# Minibinder variants against a Vibrio chalcone isomerase domain-containing protein

Target sequence: MKVIQKTILAACASSVFISQVALSSNAGTEQHWGQWPSVGQAQLSVFIFDVYQSNLKTPTGDYLQQDDVTPHPLALSIDYQRDISQRQLIDATEEQWQKLGYGDAERKHWIRQLDQIFPDIEEGQNLTYVTDGQYGQFYYTTASQTAPSMIGTVNDEALNDAFLSIWLSPKTQYPELRSQLIGNE

Starting binder sequence: QRPRFSPPDLFAIVAEEMEEILEEENVFFHGDDSEDRFRRVFREFADRLRERLDPEDARAAIALFLAKAAERNEDNPEFADALRELARRQ

Backbone model:
């Protein structure tokens, strides 16, 4: 199985042929993306009230969009400054997809996947999405100074692109946030 | 009969009421996307302050809140200018 990404990572993985299914399920999902340089950071606020701070990271510190909002590996890390329930996360995601023009059948299909992944989040916690450019993983950190837990995977390239399009599409509802995240200012 | 509020106390009351409204309208995670939602938020805001404060105190506190909000939103100059215009009309 050959992924097109240039993962210079020595993934050793493995080995491969012995890699039993159970062993491969979470292997290699460690915090390598935590050492990636930041492309940009942005603060989302409503009036005087802080909502979250986001950070876009890539292996090089650059974001080089072409046709695809995920042309290379990246991590979108969100530090929440207010509580948000799972239902609110789901509803916010679906609303942004509707405004981006995704159809009802697609949105319902993707929401069923996210329903099984998203947690309730408390102020001070982090949700990070990491993608190789096609597929990705969600990590959830419940307190500062603790290691992230992998809480779900996205094996649907259309969902990967649609989720990141909320922040990275040129048609985003948050053009100032996008500009800061991709390093433009 | 009610005690008078200092300017910092008035600002805290106004900020508290706005924060509650934004939470109830689920604005924090849906953005500030529509004029209709924004108008509904401000209508409710004015109604709550009218019930809680003198009109003169309410106007001063609202103007201060809007001016502070404009300062925090200079990265969106059209929005910041709209907030400053609303503050001037109080």
């Amino acid at each position: 199985m050959k992924v097109i990404q240039k993962t210079i990572l020595a993934a050793c993985a493995s080995s491969v042929f012995i890699s039993q299914v159970a062993l491969s399920s979470n292997a290699g999902t460690e915090q390598h993306w935590g050492q990636w340089p930041s492309v940009g950071q942005a603060q989302l606020s409503v009036f005087i009230f802080d909502v979250y701070q986001s950070n876009l990271k890539t292996p090089t510190g650059d974001y080089l969009q072409q046709d695809d909002v995920t042309p290379h590996p990246l991590a979108l890390s969100i530090d929440y400054q207010r509580d948000i329930s799972q239902r609110q996360l789901i509803d916010a995601t679906e609303e942004q997809w509707q405004k981006l023009g995704y159809g009802d059948a697609e949105r319902k299909h993707w929401i069923r996947q996210l329903d099984q992944i998203f947690p309730d989040i408390e102020e001070g916690q982090n949700l990070t999405y990491v993608t190789d450019g096609q597929y990705g993983q969600f990590y959830y950190t419940t307190a500062s100074q603790t290691a992230p837990s992998m809480i779900g995977t996205v094996n649907d390239e259309a969902l990967n692109d649609a989720f990141l399009s909320i922040w990275l599409s040129p048609k985003t509802q948050y053009p100032e946030l996008r500009s800061q995240l991709i390093g433009n200012e | 009969q009610r005690p008078r509020f200092s300017p910092p106390d008035l600002f805290a009351i106004v900020a508290e009421e706005m924060e509650e409204i934004l939470e109830e309208e689920n604005v924090f995670f849906h953005g500030d996307d529509s004029e209709d939602r924004f108008r509904r938020v401000f209508r409710e805001f004015a109604d709550r302050l009218r019930e809680r404060l003198d009109p003169e105190d309410a106007r001063a506190a609202i103007a201060l809140f809007l001016a502070k909000a404009a300062e925090r939103n200079e990265d969106n100059p059209e929005f910041a200018d709209a907030l400053r215009e609303l503050a001037r009309r109080q």

All structures and binding effects described here are predicted by computation, not measured.

## The binder's first helix and adjoining loop

The mutant combining F11W, E19L, D33Y and K68Y is predicted to impair binding severely, and yields no reliable complex. In the starting binder, F11 and E19 of helix 1 rest on target I48 and F49, while K68 of helix 3 grazes I48. E19 and loop residue D33 form salt bridges with target R82 and K99. Uncharged replacements cannot keep these, which may contribute.

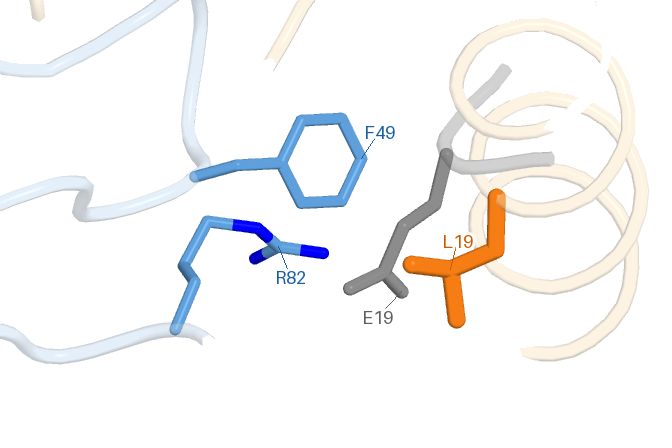
E19L overlaid on the earlier pose near target F49 and R82, with the old side chain gray, the new one orange and target residues blue. The close-ups each come from a single predicted structure, whose polar contacts are dashed; the description keeps to bonds found in a majority of the models.

With F11Y, F28L, A69R and F79A, the modelled interface deteriorates sharply and the pose becomes uncertain. Loop residue F28 originally covers target V46, F49, V51 and R82, while A69 (helix 3) and F79 (helix 4) meet target F47. A long, charged arginine may fit poorly against that ring.

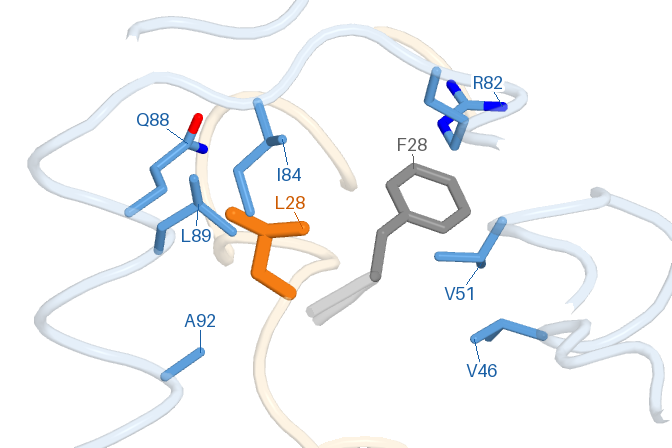
F28L overlaid on the earlier pose near target V46, V51 and R82.

Pairing N26W with A69L is predicted to be strongly deleterious, leaving no dependable pose. Tryptophan removes the loop amide that hydrogen-bonds to target Q88, and leucine adds bulk beside target F47. Either could be responsible.

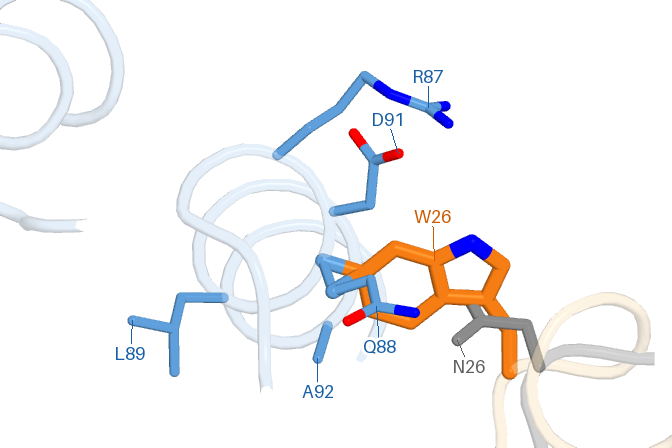
N26W near target Q88, L89 and A92.

F28Y, D33S, A69S and L86H together are predicted to impair binding greatly, with no clear placement of the binder. Hydroxyls arrive at two largely nonpolar contacts, and the salt bridge to target K99 is no longer possible. L86, in helix 4, has no regular target partner to lose.

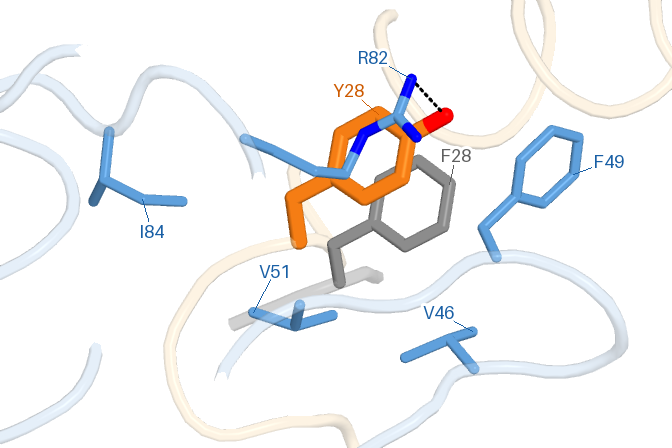
F28Y near target V46, F49, V51 and R82.

## The binder's loop and third helix

The modelled interface improves markedly with F29V and N73H, and this mutant becomes the current lead. The pose shifts: whereas loop residue F29 lay against target V51, Y80 and I84, the smaller valine meets Q88, L89 and A92 on a target helix. In binder helix 3, H73 keeps the asparagine's hydrogen bond to the backbone of target F47 and adds packing against S45 and F47.

Binder E23 gains a hydrogen bond to target Q88, while binder H30 leaves target E95 and binder F42 leaves target F47. The benefit may come from this reseating, but neither swap is tested alone.

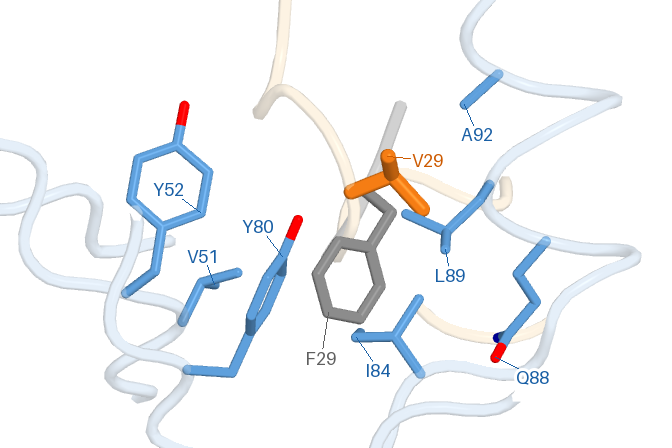
F29V among target V51, Y80, I84, Q88, L89 and A92.

On this lead, V29I, K68F, R72N and D75Y are predicted to be highly deleterious, and no convincing complex forms. Isoleucine enlarges the side chain facing target L89 and A92. Asparagine gives up the salt bridge from helix 3 to target D50, and tyrosine replaces a loop aspartate that hydrogen-bonds to target Q180.

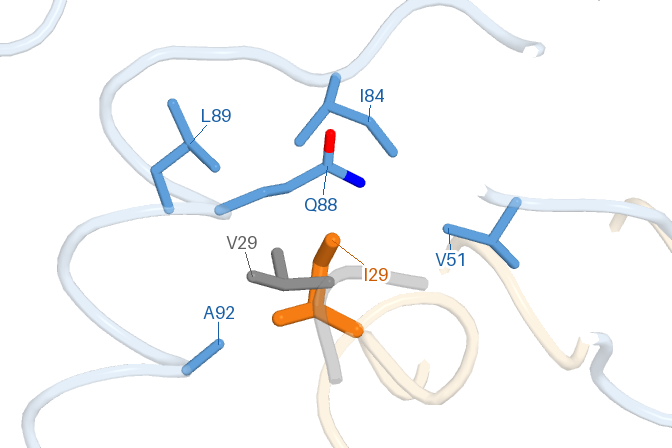
V29I near target Q88, L89 and A92.

A large predicted loss of binding follows K68Y, R72K, H73F and L83Q, again without a trustworthy pose. Lysine preserves the charge facing target D50, but phenylalanine lacks histidine's side-chain hydrogen bonding, a plausible cost beside the target F47 backbone. K68 and L83 (helix 4) make only marginal contacts beforehand.

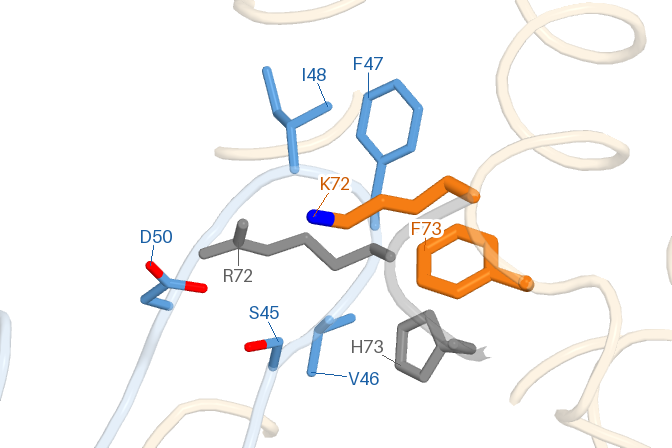
H73F and R72K near target S45, F47, I48 and D50.

Combining E19Q with F28G is predicted to impair binding drastically, leaving the complex unresolved. Glutamine neutralizes the partner of target R82, while glycine removes the ring covering V46, F49, V51 and R82. The swaps may compound each other on this shared patch.

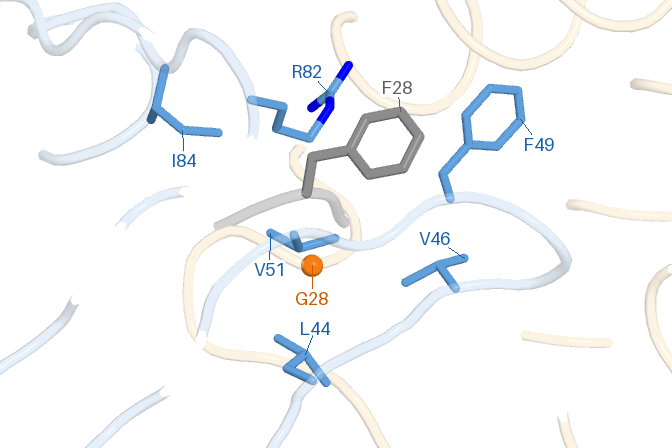
F28G near target V46, F49, V51 and R82.

## Contacts around target F47 and Y174

H30F, F42I, A69S and R72K are together predicted to improve binding, and all are carried forward in the current lead. Loop residue H30 lay against target A92, Q96, I166, W167 and Y174 and hydrogen-bonded to T93. Phenylalanine keeps those neighbors and trades the bond for packing, which may suit this partly aromatic pocket.

In helix 2, I42 reaches target F47, which F42 no longer did. Binder S69 stays against F47, and K72 keeps the salt bridge to target D50 while adding contact with I48. A69S and R72K each appeared in a poorer mutant above, so neither is inherently prohibitive.

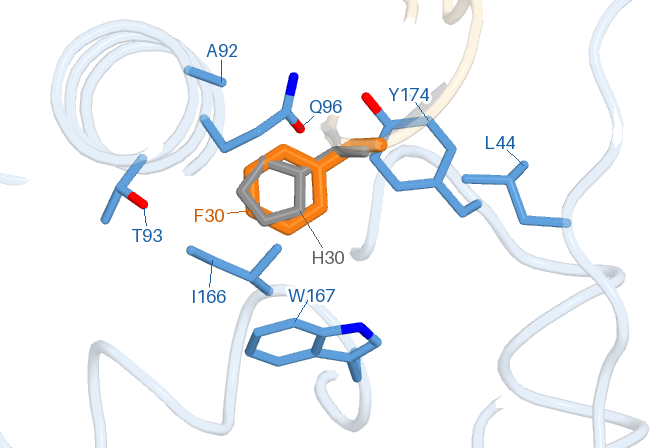
H30F among target A92, T93, Q96, I166, W167 and Y174.

The modelled interface deteriorates with E19K, V27I, D33A and F38Y. K19 still touches target F49 but loses the R82 salt bridge. A33 retains only target Q173, giving up the K99 salt bridge, the Q96 hydrogen bond and contact with Y174. I27 (loop) and Y38 (helix 2) keep their target partners, V46 and F47, so the lost polar contacts are the likelier cause.

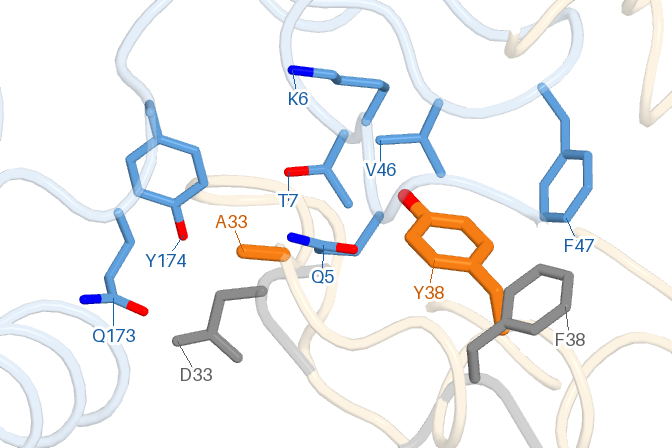
D33A and F38Y near target F47, Q173 and Y174.

E23D, F28M, F30W and L66I are predicted to be strongly deleterious, and the pose moves. In helix 1, the shorter D23 still pairs with target R82 but loses Q88. M28 moves to target Y52, Y80 and I84, while W30 leaves the pocket for V46 and F47, perhaps because it is too large. In helix 3, I66 loses leucine's faint contact with target F47.

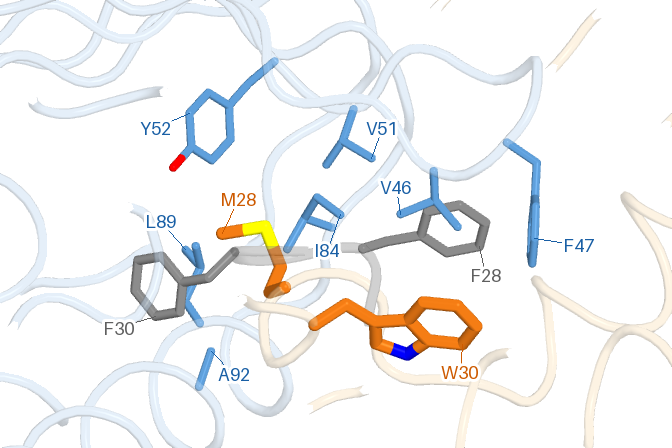
F28M and F30W near target V46, F47, Y52 and I84.

## Binder position 15 and the loop aromatics

A15R with E51R is predicted to be neutral, so the current lead stands. In helix 1, arginine lies against target I48 and F49, which alanine only brushed, without evident benefit. Position 51, in helix 2, makes no lasting contact with either side chain.

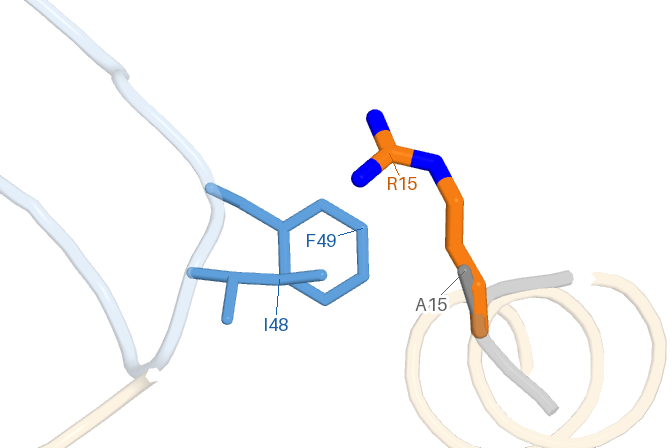
A15R beside target I48 and F49.

The swaps A15D, F30H, R37Y and H73L are predicted to impair binding heavily, and no reliable pose remains. Aspartate brings a short, charged side chain toward target I48 and F49, and F30H reverses an earlier swap. Tyrosine removes the salt bridge from helix 2 to target E95, and the leucine side chain cannot hydrogen-bond to the target F47 backbone.

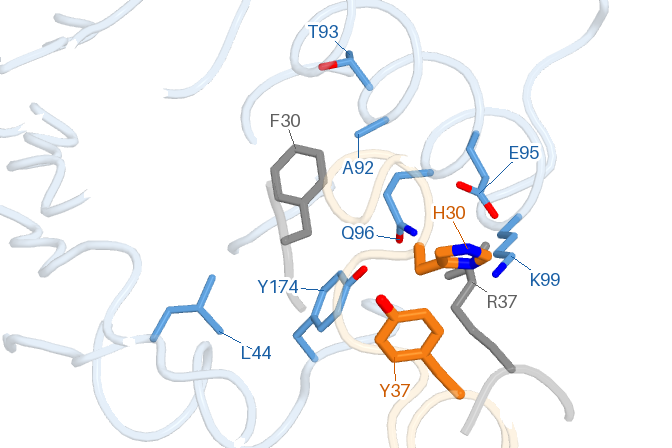
F30H and R37Y overlaid on the earlier pose near target T93, E95, K99 and Y174.

For F28Y with L66I, the predicted effect is deleterious. Tyrosine keeps target F49, V51 and R82 but loses V46, and I66 again misses target F47. The hydroxyl may be unwelcome on this patch, though L66I could share the cost.

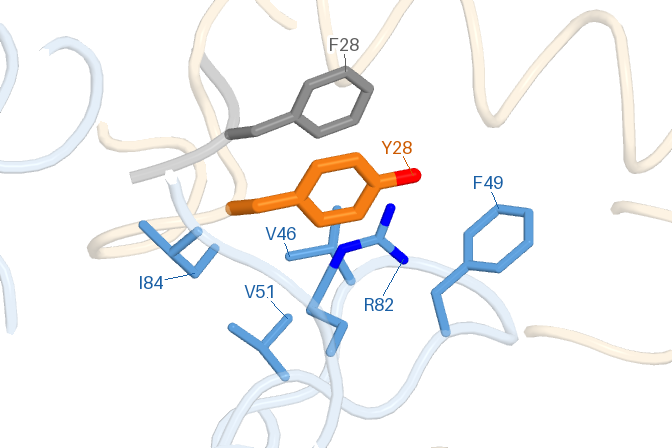
F28Y beside target V46, F49, V51 and R82.

The modelled interface is essentially unchanged in quality by A15R and F28L. R15 again meets target I48 and F49, while L28 keeps V46 and R82 but releases F49 and V51. An aromatic ring thus seems dispensable at binder position 28.

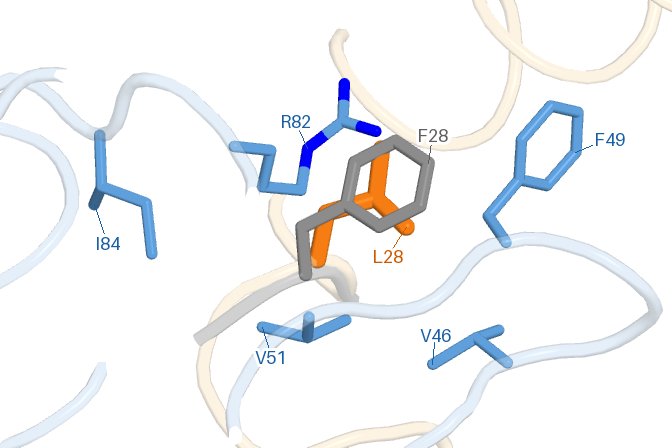
F28L beside target V46, F49, V51 and R82.

E25H with F28L is likewise predicted to be neutral. Position 25, in helix 1, has no steady partner before or after, and L28 again holds target V46 and R82. Binder N76 and L83 pick up contacts with target E176 and F47, to no net advantage.

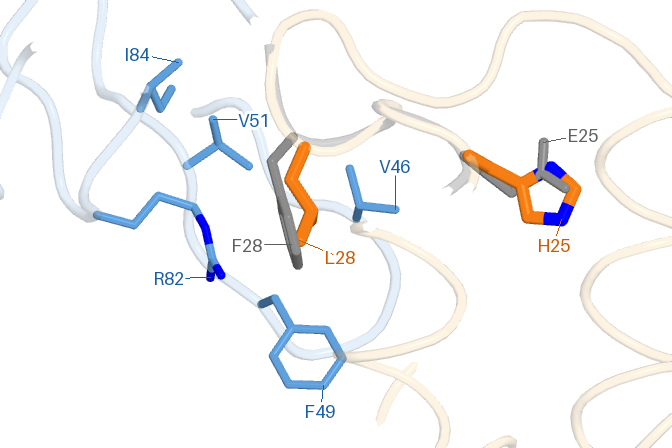
F28L and E25H, with target V46, F49, V51 and R82.

## Outer positions on the binder's helices

F79L and D81R leave predicted binding about the same. Neither helix 4 position engages the target consistently, in the current lead or the mutant. Binder L66 and L83 settle against target F47 without altering the outcome.

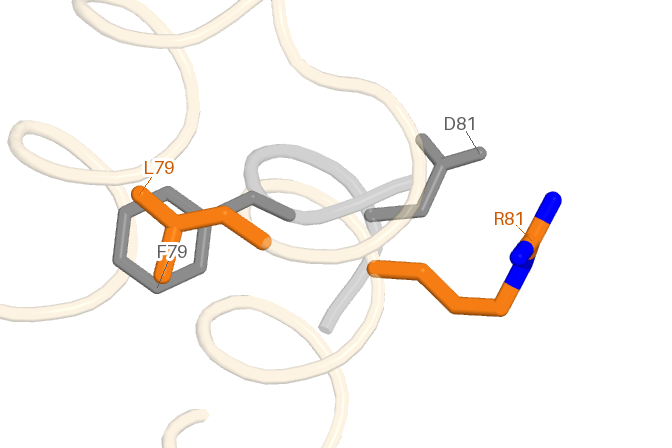
F79L and D81R, with no target residue close enough to be drawn.

D47A with E51R is predicted to be neutral. Both helix 2 positions lack stable target contacts before and after, which probably explains why their charge matters little.

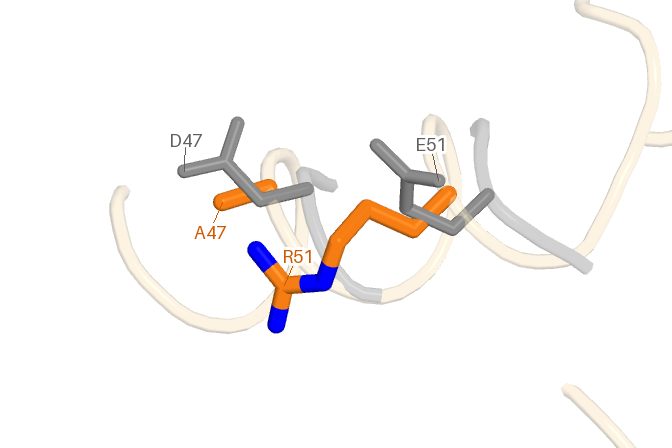
D47A and E51R, with no target residue close enough to be drawn.

## The resulting binder and the target's preferences

The best design carries F29V, H30F, F42I, A69S, R72K and N73H. It has a confidently modelled interface and is predicted to bind far better than the starting binder.

Final binder sequence: QRPRFSPPDLFAIVAEEMEEILEEENVFVFGDDSEDRFRRVIREFADRLRERLDPEDARAAIALFLAKSAEKHEDNPEFADALRELARRQ

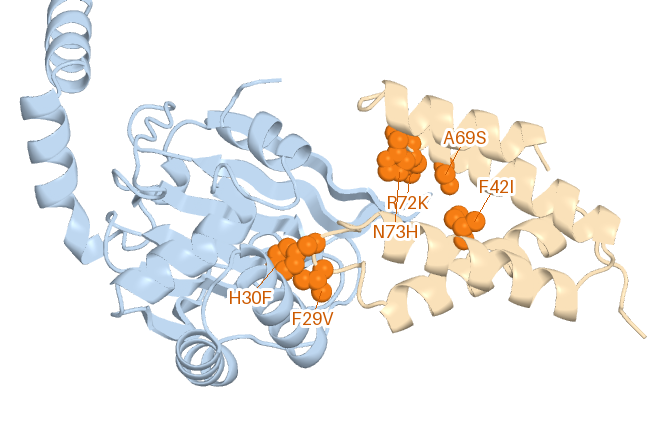
The final complex, with the target pale blue, the binder pale orange and side chains that differ from the start as orange spheres.

The predictions favor a nonpolar cradle for target V46, F47, I48 and F49, supplied by binder F11, M18, L22, F38, V41, I42 and F65, with a small residue at 69. In the binder loop, they favor phenylalanine or leucine at 28, valine at 29 against target L89 and A92, and phenylalanine at 30 beside target I166, W167 and Y174.

Around this core, they favor complementary charges: binder E19 and E23 for target R82, D33 for K99, R37 for E95, and K72 for D50. Binder N26 and H73 add hydrogen bonds to the backbone of target Q88 and F47.

Mutants that remove these salt bridges, enlarge positions 29 or 69, or place glycine, methionine or tyrosine at 28, tryptophan at 30 or a nonpolar residue at 73 all fare worse in the predictions. Since those swaps come in combination, each is a caution and not an established cause. The swaps tried at outer binder positions 25, 47, 51 and 81 make little predicted difference.